Designing an antibody Fv against an HMA domain-containing protein

The target is a bacterial HMA domain-containing protein, or one domain of it: MKNYETVLKVTGMTCAHCAAHVTEELSALAGTEKVTVDLRPEGTSSVSVISSRQPGDQELREAVAEAGSYTVTDIIR

The starting Fv: VH: EVQLVQSGAEVKKPGESLKISCKGSGYSFTYHQIGWVRQMPGKGLEWMGIINLINSVIRYSPSFQGQVTISADKSISTAYLQWSSLKASDTAMYYCARTSDESDAFLFWGQGTLVTVSS VL: DIQMTQSPSSLSASVGDRVTITCRASQSISDFLNWYQQKPGKAPKLLIYAADTLESGVPSRFSGSGSGTDFTLTISSLQPEDFATYYCQQDKGQRYTFGQGTKVEVK

Modelled complex:
Amino acid sequence: MKNYETVLKVTGMTCAHCAAHVTEELSALAGTEKVTVDLRPEGTSSVSVISSRQPGDQELREAVAEAGSYTVTDIIR
Amino acid sequence: EVQLVQSGAEVKKPGESLKISCKGSGYSFTYHQIGWVRQMPGKGLEWMGIINLINSVIRYSPSFQGQVTISADKSISTAYLQWSSLKASDTAMYYCARTSDESDAFLFWGQGTLVTVSS
Amino acid sequence: DIQMTQSPSSLSASVGDRVTITCRASQSISDFLNWYQQKPGKAPKLLIYAADTLESGVPSRFSGSGSGTDFTLTISSLQPEDFATYYCQQDKGQRYTFGQGTKVEVK
């Protein structure tokens, strides 16, 4: 069994509870096992997604956009 | 202190355009978000939309999509709400509000701008 | 989108009463629920965010509870300054919806 880690670079997250919005949407993606947010309100936040399958770029971007006015600026695998 | 100061009351006729303003002070304007909320006379609160000043993303309530324009001028720390053609049903109090550092709840509010549209 | 229904629409109460206002979401909003107080001629004031977290400077007689679809604002002992209209608001996905409001009037 192999877990994948995908790191999203996200701008626009202005608050401590914003991480909960993003975590909820990413956790709903199939195969997601853990989501961790390193919040940088005045910069670029890092979101780590640990999963049993490799999520696609578009589904990651859509999940973050569903969480709020946030923009994925990079996806690192 | 965080302050949001809105432009003064407006009396307009149907069909006229209008742009009202919300100037933020006491904080770093470009690192926060400003929402707009309508309150019709004697009615409740209605969210109209929000602008994220970090990335310039704008979101509208479905009820207001295409009805108003939200914008900002970062150089003067000011957010705007704009109509191209006012209707009598646009008569309301309009608030701007900034989200908190702890959540997406609206913590800081402007004093409101009363817009009256009548023939 | 997500509809918020408050109960009751209005109530009459006396100073010292325990007041309970409920708010129901049309679908689960986890803990993404806020409560505001508004007095006539004034902007709304944030009381509670994230369902149960009291905003700084808000008196401890205010409390919130609930998660998912059913939420409650409680005022443990109503004070004269608490006669106002109260609104719940969901903020899931930053697509805000207010409840229709609950007016708390002097009995």

Every structure and binding outcome here comes from computation rather than experiment.

1. Problem: H:Tyr31, in CDR-H1, rests against the target's Glu42. (H: and L: mark the antibody's heavy and light chains, each numbered sequentially; unprefixed residues are the target's.) Is predicted binding better after H:Y31F? Solution: Better, yes, and this mutant becomes the working design. H:Phe31 keeps the contact, and L:Gln94 gains hydrogen bonds to Glu66. The ring appears sufficient here without its hydroxyl.

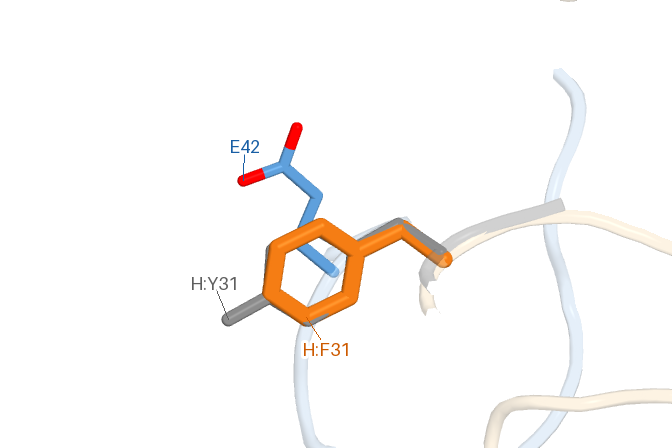
H:Y31F beside Glu42, with the old side chain gray, the new one orange and target residues blue. Only one of the repeated predictions is pictured each time, with dashes for its possible hydrogen bonds; only those that persist from model to model count as bonds in the text.

2. Problem: H:Asn55, in CDR-H2, hydrogen-bonds to Thr71 and the backbone of Thr11 and Ser69. Which direction does predicted binding move with H:N55Q? Solution: Sharply downward. The mutant cannot be placed reliably on the target. Glutamine offers the same amide on a longer arm, so these bonds probably demand an exact reach.

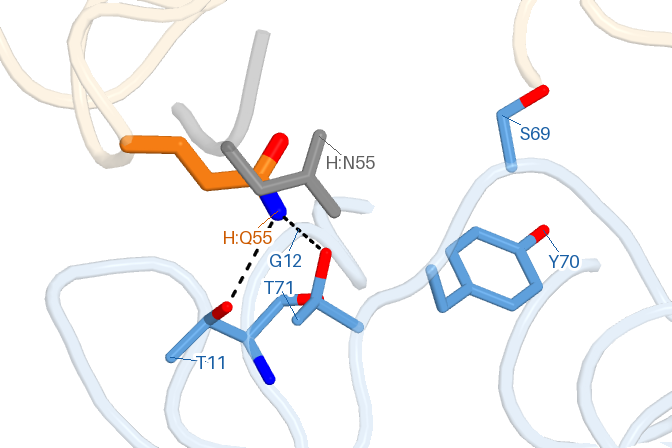
H:N55Q near Thr11, Ser69 and Thr71.

3. Problem: H:Arg59 hydrogen-bonds to the backbone of Ala65 and Gly68, and L:Ser30 to Glu24. L:Phe32 lies against the helix bearing His17, Ala20, His21 and Glu24. Do H:R59G, L:S30L and L:F32W together improve or worsen predicted binding? Solution: They worsen it greatly, leaving no trustworthy model of the complex. Removing hydrogen-bonding side chains while enlarging a ring could hurt in several ways, and the blame cannot be divided.

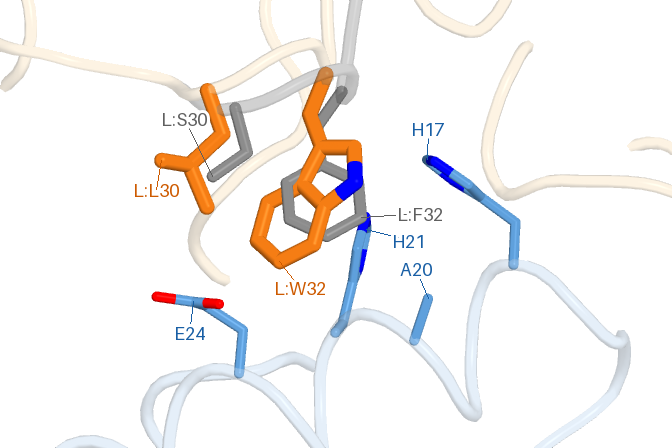
L:F32W and L:S30L near His17, Ala20, His21 and Glu24.

4. Problem: H:R59E alone reverses the charge of the CDR-H2 arginine that bonds to Ala65 and Gly68. How is predicted binding affected? Solution: Very negatively. H:Glu59 only grazes Ser69, and H:Asp101 loses its backbone bond to Ala16. Backbone carbonyls need a hydrogen-bond donor, so the likely trouble is that glutamate is both shorter and unable to donate.

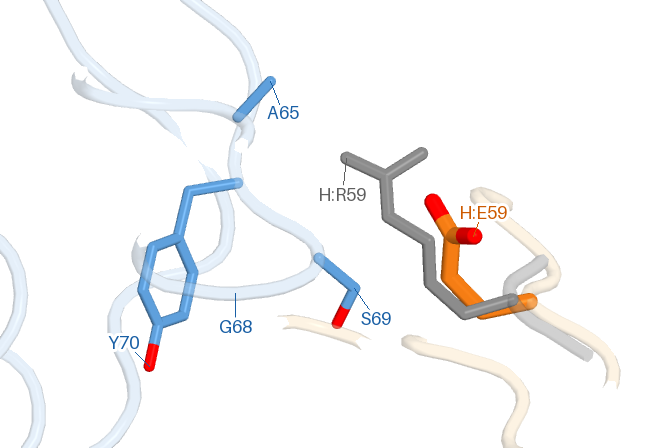
H:R59E near Ala65, Gly68 and Ser69.

5. Problem: H:Phe31 contacts Glu42, H:Val57 contacts Ser69, and L:Lys92 forms salt bridges with Glu24 and Glu25. Is the set H:F31Y, H:V57F and L:K92R predicted to enhance affinity, reduce it or leave it alone? Solution: To reduce it, by a lot. Both rings keep their positions' partners, but L:Arg92 pairs only with Glu24, and H:Arg59 lets go of Gly68. Undoing the first mutant's gain probably contributes, and the bulky H:Phe57 may disturb the nearby arginine.

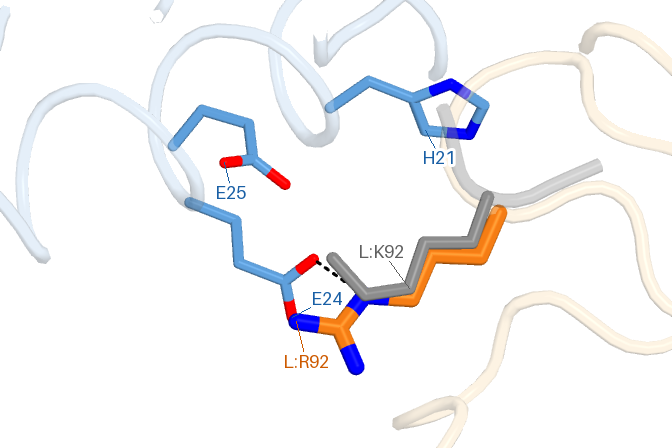
L:K92R near His21, Glu24 and Glu25.

6. Problem: H:Arg59 bonds to Ala65 and Gly68. In CDR-H3, H:Thr99 skims Thr14, and H:Ser103 skims Cys15 and His17. Is predicted binding better after H:R59F, H:T99R and H:S103A? Solution: No, it is worse. H:Phe59 covers Gly68 and Ser69, and H:Ala103 meets His17. H:Arg99 hydrogen-bonds to Thr14, but H:Gln33 stops doing so. The new contacts seem not to repay the lost bonds.

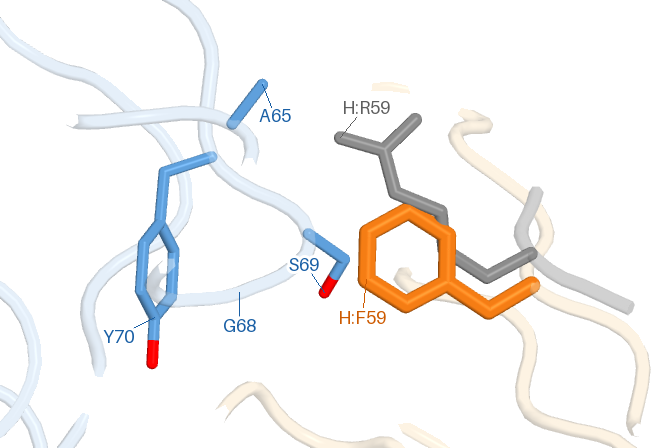
H:R59F near Ala65, Gly68 and Ser69.

7. Problem: H:Asn52, in CDR-H2, touches Ser69 and hydrogen-bonds to the backbone of Gly12 and Ser69. Which way does predicted binding move with H:N52L? Solution: Steeply downward, with no dependable bound arrangement. Leucine is similar in size but nonpolar, so it probably leaves the backbone groups of these target loops without a partner.

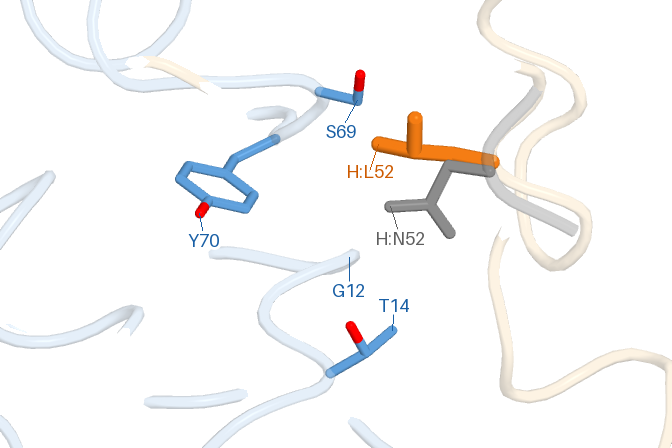
H:N52L, laid onto the earlier design's pose, near Gly12, Thr14 and Ser69.

8. Problem: H:Glu102, in CDR-H3, makes a backbone-to-backbone hydrogen bond with His17. Does H:E102Q improve or worsen predicted binding? Solution: It worsens it. That bond survives, but L:Asp91 loses its bond to His21 and L:Gln94 loses contacts with Glu66 and Gly68. The negative charge may matter, though the local contacts do not show why.

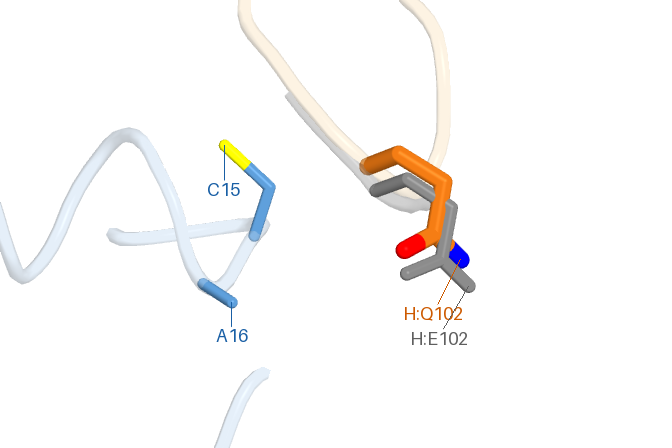
H:E102Q near Cys15 and Ala16.

9. Problem: H:Ile54 sits against Gly12 and Thr14, L:Phe32 covers the His17 helix, and L:Lys92 pairs with Glu24 and Glu25. How do H:I54N, L:F32A and L:K92R affect predicted binding? Solution: Very negatively. H:Asn54 bonds to the Gly12 backbone but leaves Thr14, L:Ala32 holds no lasting contact, and L:Arg92 pairs only with Glu25. Losing the ring is a plausible cause, although it is not tested alone.

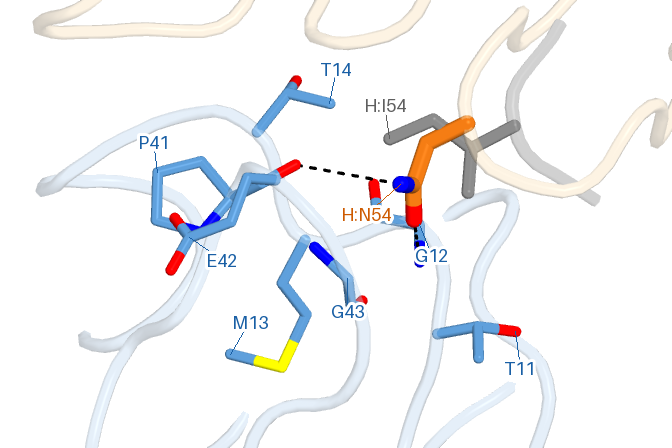
H:I54N near Gly12, Thr14 and Glu42.

10. Problem: H:N55G removes the side chain that links Thr11, Ser69 and Thr71. Is the change expected to be affinity-enhancing, affinity-reducing or neutral? Solution: Strongly affinity-reducing. H:Gly55 makes no stable contact, and neighbouring H:Ile54 slips off Thr14. With both longer and shorter replacements faring badly, asparagine appears closely matched to this site.

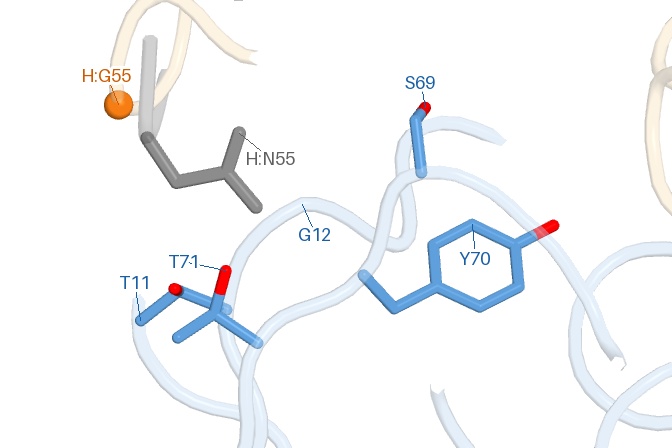
H:N55G near Thr11, Ser69 and Thr71.

11. Problem: H:Ile54 contacts Gly12 and Thr14, H:Asp104 hydrogen-bonds to Tyr70, and L:Asp31 to His17. Is predicted binding better after H:I54L, H:D104A and L:D31E? Solution: Better, yes, and all three changes join H:Y31F in the working design. H:Leu54 extends its contacts to Glu42. L:Glu31 keeps the His17 bond and also leans against that residue, though it nears the like-charged Glu24. H:Ala104 just brushes Cys15 and His21, and L:Lys92 loses its Glu25 bridge. Broader packing may outweigh the lost polar contacts, but no single change can take the credit.

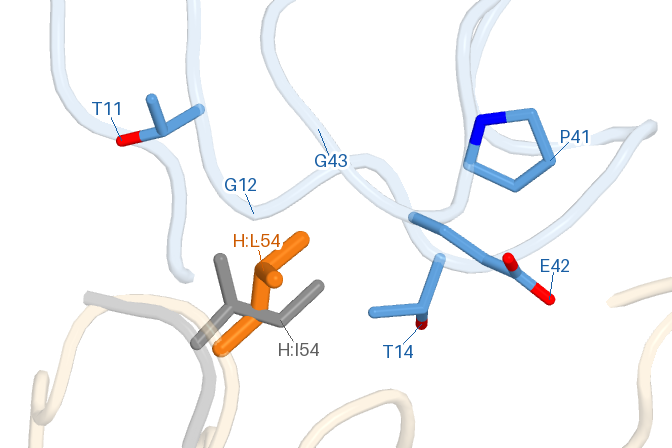
H:I54L near Gly12, Thr14 and Glu42.

12. Problem: H:Ser100, in CDR-H3, has only glancing contact with Thr14 and Cys15. Which direction does predicted binding move with H:S100N? Solution: Far downward. H:Asn100 just grazes Cys15, while L:Glu31 loses its hold on His17. The local contacts explain little; perhaps the loop needs a small residue here to keep its shape.

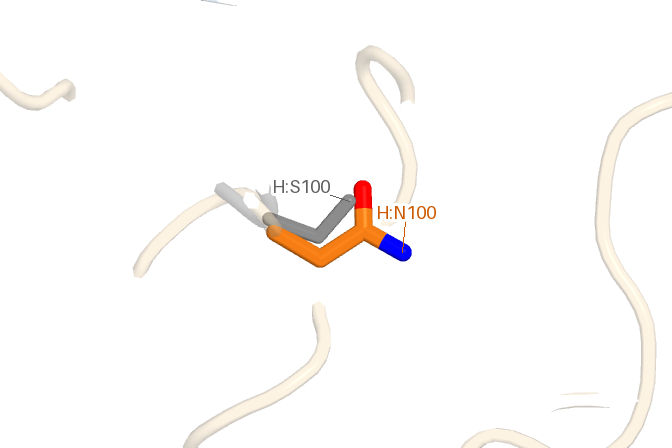
H:S100N, with no target residue close enough to be drawn.

13. Problem: H:Ser103 brushes Cys15 and His17, L:Phe32 covers the His17 helix, and L:Gly93 lies lightly against His21 and Glu66 to Gly68. Do H:S103Q, L:F32W and L:G93H improve or worsen predicted binding? Solution: They worsen it. H:Gln103 hydrogen-bonds to His17, L:Trp32 to Glu24, and L:His93 to Glu25 and Glu66. Yet both L:Trp32 and L:Glu31 are now out of contact with His17, suggesting that the added bulk displaces a better arrangement.

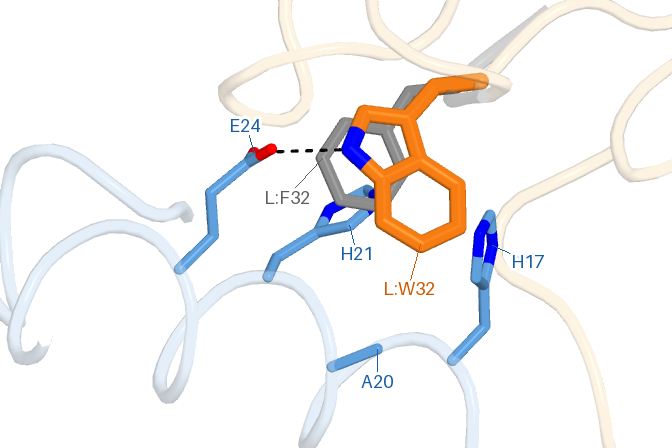
L:F32W near His17, Ala20, His21 and Glu24.

14. Problem: H:Phe31 contacts Glu42, H:His32 skims Thr14, and H:Arg59 now lies along Gly68 and Ser69, bonding to the Gly68 backbone. How is predicted binding affected by H:F31Y, H:H32G and H:R59K? Solution: Very negatively. H:Tyr31 adds a hydrogen bond to Glu42, H:Gly32 has no lasting contact, and H:Lys59 bonds to the Ala65 backbone instead, leaving Ser69. Lysine may be a poor substitute for arginine, or glycine may loosen CDR-H1.

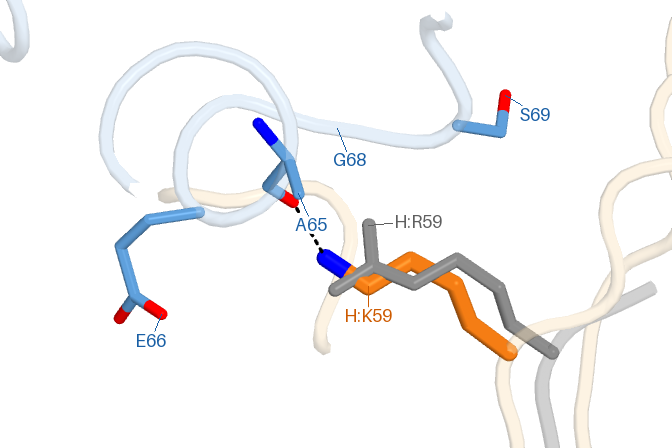
H:R59K near Ala65, Gly68 and Ser69.

15. Problem: H:Asn52 hydrogen-bonds to Gly12 and Ser69, H:Asp101 to Ala16 through the backbone, and L:Ser30 to Glu24. Are H:N52V, H:D101T and L:S30E together predicted to enhance affinity, reduce it or do neither? Solution: To reduce it severely, and no credible complex emerges. A nonpolar residue at H:52 echoes mutant 7, while L:Glu30 would probably face repulsion from Glu24.

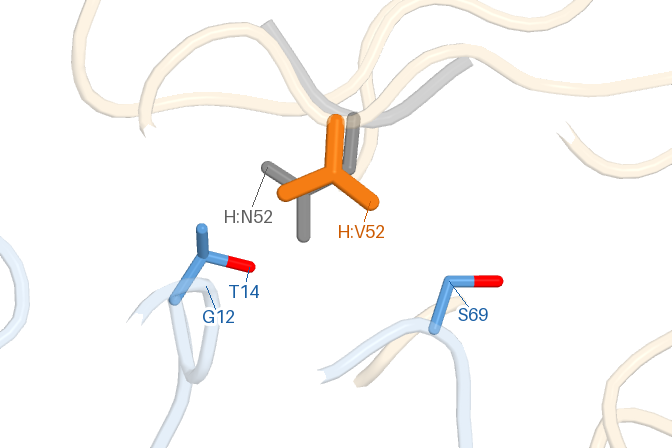
H:N52V near Gly12, Thr14 and Ser69.

16. Problem: H:Leu54 contacts Gly12, Thr14 and Glu42, H:Asp101 bonds to Ala16, and L:Gly93 lies lightly beside Glu66. Is predicted binding better after H:L54R, H:D101E and L:G93E? Solution: No, it is worse. H:Arg54 bonds to the Glu42 backbone but leaves Thr14, and H:Glu101 keeps the Ala16 bond. L:Glu93 presses against Glu25 and Glu66, so charge repulsion is a likely contributor.

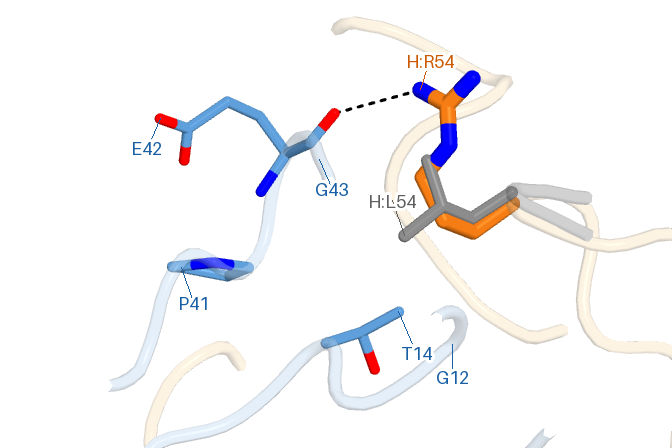
H:L54R near Gly12, Thr14 and Glu42.

17. Problem: L:F32Y adds a hydroxyl to the CDR-L1 ring that spans His17, Ala20, His21 and Glu24. Which way does predicted binding move? Solution: Sharply downward. L:Tyr32 hydrogen-bonds to Glu24 and the His21 backbone, but packs against His21 alone, and L:Glu31 loses its His17 bond. As with tryptophan, a polar group on the ring seems to trade broad coverage of the helix for less useful bonds.

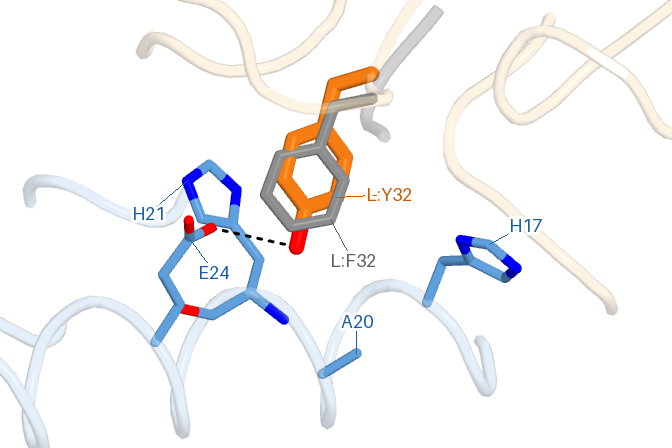
L:F32Y near His17, Ala20, His21 and Glu24.

18. Problem: H:Asn55 bonds to Thr11, Ser69 and Thr71, H:Arg59 to Gly68, and H:Asp101 to Ala16. Do H:N55S, H:R59H and H:D101F improve or worsen predicted binding? Solution: They worsen it. H:Ser55 still touches Thr11 but bonds only to Ser69, and H:His59 merely rests against Ser69. H:Phe101 keeps the backbone bond and reaches Pro41 and Glu42, which apparently does not offset the thinner CDR-H2 network.

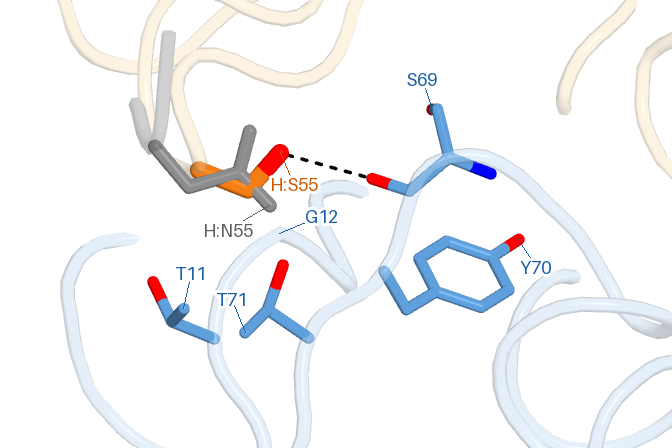
H:N55S near Thr11, Ser69 and Thr71.

The best design overall is mutant 11, carrying H:Y31F, H:I54L, H:D104A and L:D31E. It is predicted to bind far better than the starting Fv, with a confidently modelled interface.

Its sequence: VH: EVQLVQSGAEVKKPGESLKISCKGSGYSFTFHQIGWVRQMPGKGLEWMGIINLLNSVIRYSPSFQGQVTISADKSISTAYLQWSSLKASDTAMYYCARTSDESAAFLFWGQGTLVTVSS VL: DIQMTQSPSSLSASVGDRVTITCRASQSISEFLNWYQQKPGKAPKLLIYAADTLESGVPSRFSGSGSGTDFTLTISSLQPEDFATYYCQQDKGQRYTFGQGTKVEVK

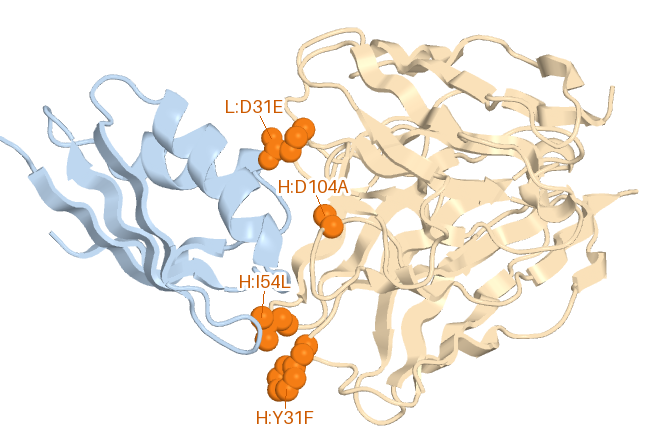
The final complex, with the target pale blue, the binder pale orange and side chains that differ from the start as orange spheres.

The predictions favor a binder that meets the target's exposed backbone with precisely sized polar side chains. H:Asn52 links Gly12 and Ser69, H:Asn55 links Thr11, Ser69 and Thr71, and H:Arg59 reaches Gly68. Single changes at each of these positions are modelled as very costly. H:Gln33 and L:Gln94 add further hydrogen bonds around Ser69.

Beside this network, the predictions favor nonpolar packing: phenylalanine at H:31 against Glu42, leucine at H:54 across Gly12, Thr14 and Glu42, and phenylalanine at L:32 along the His17 helix. That helix also takes backbone bonds from H:Asp101 and H:Glu102, an acidic partner for His17 at L:31, and a hydrogen bond and salt bridge to Glu24 from L:Ser30 and L:Lys92. The support for H:Leu54 and L:Glu31 comes only from a combined mutant.

The predictions argue against hydroxyls on the two phenylalanines, a larger residue at H:100 and removal of the charge at H:102. Less directly, they disfavor acids at L:30 or L:93, which face target glutamates. A new hydrogen bond is seldom worth having here if it costs established packing or backbone contacts.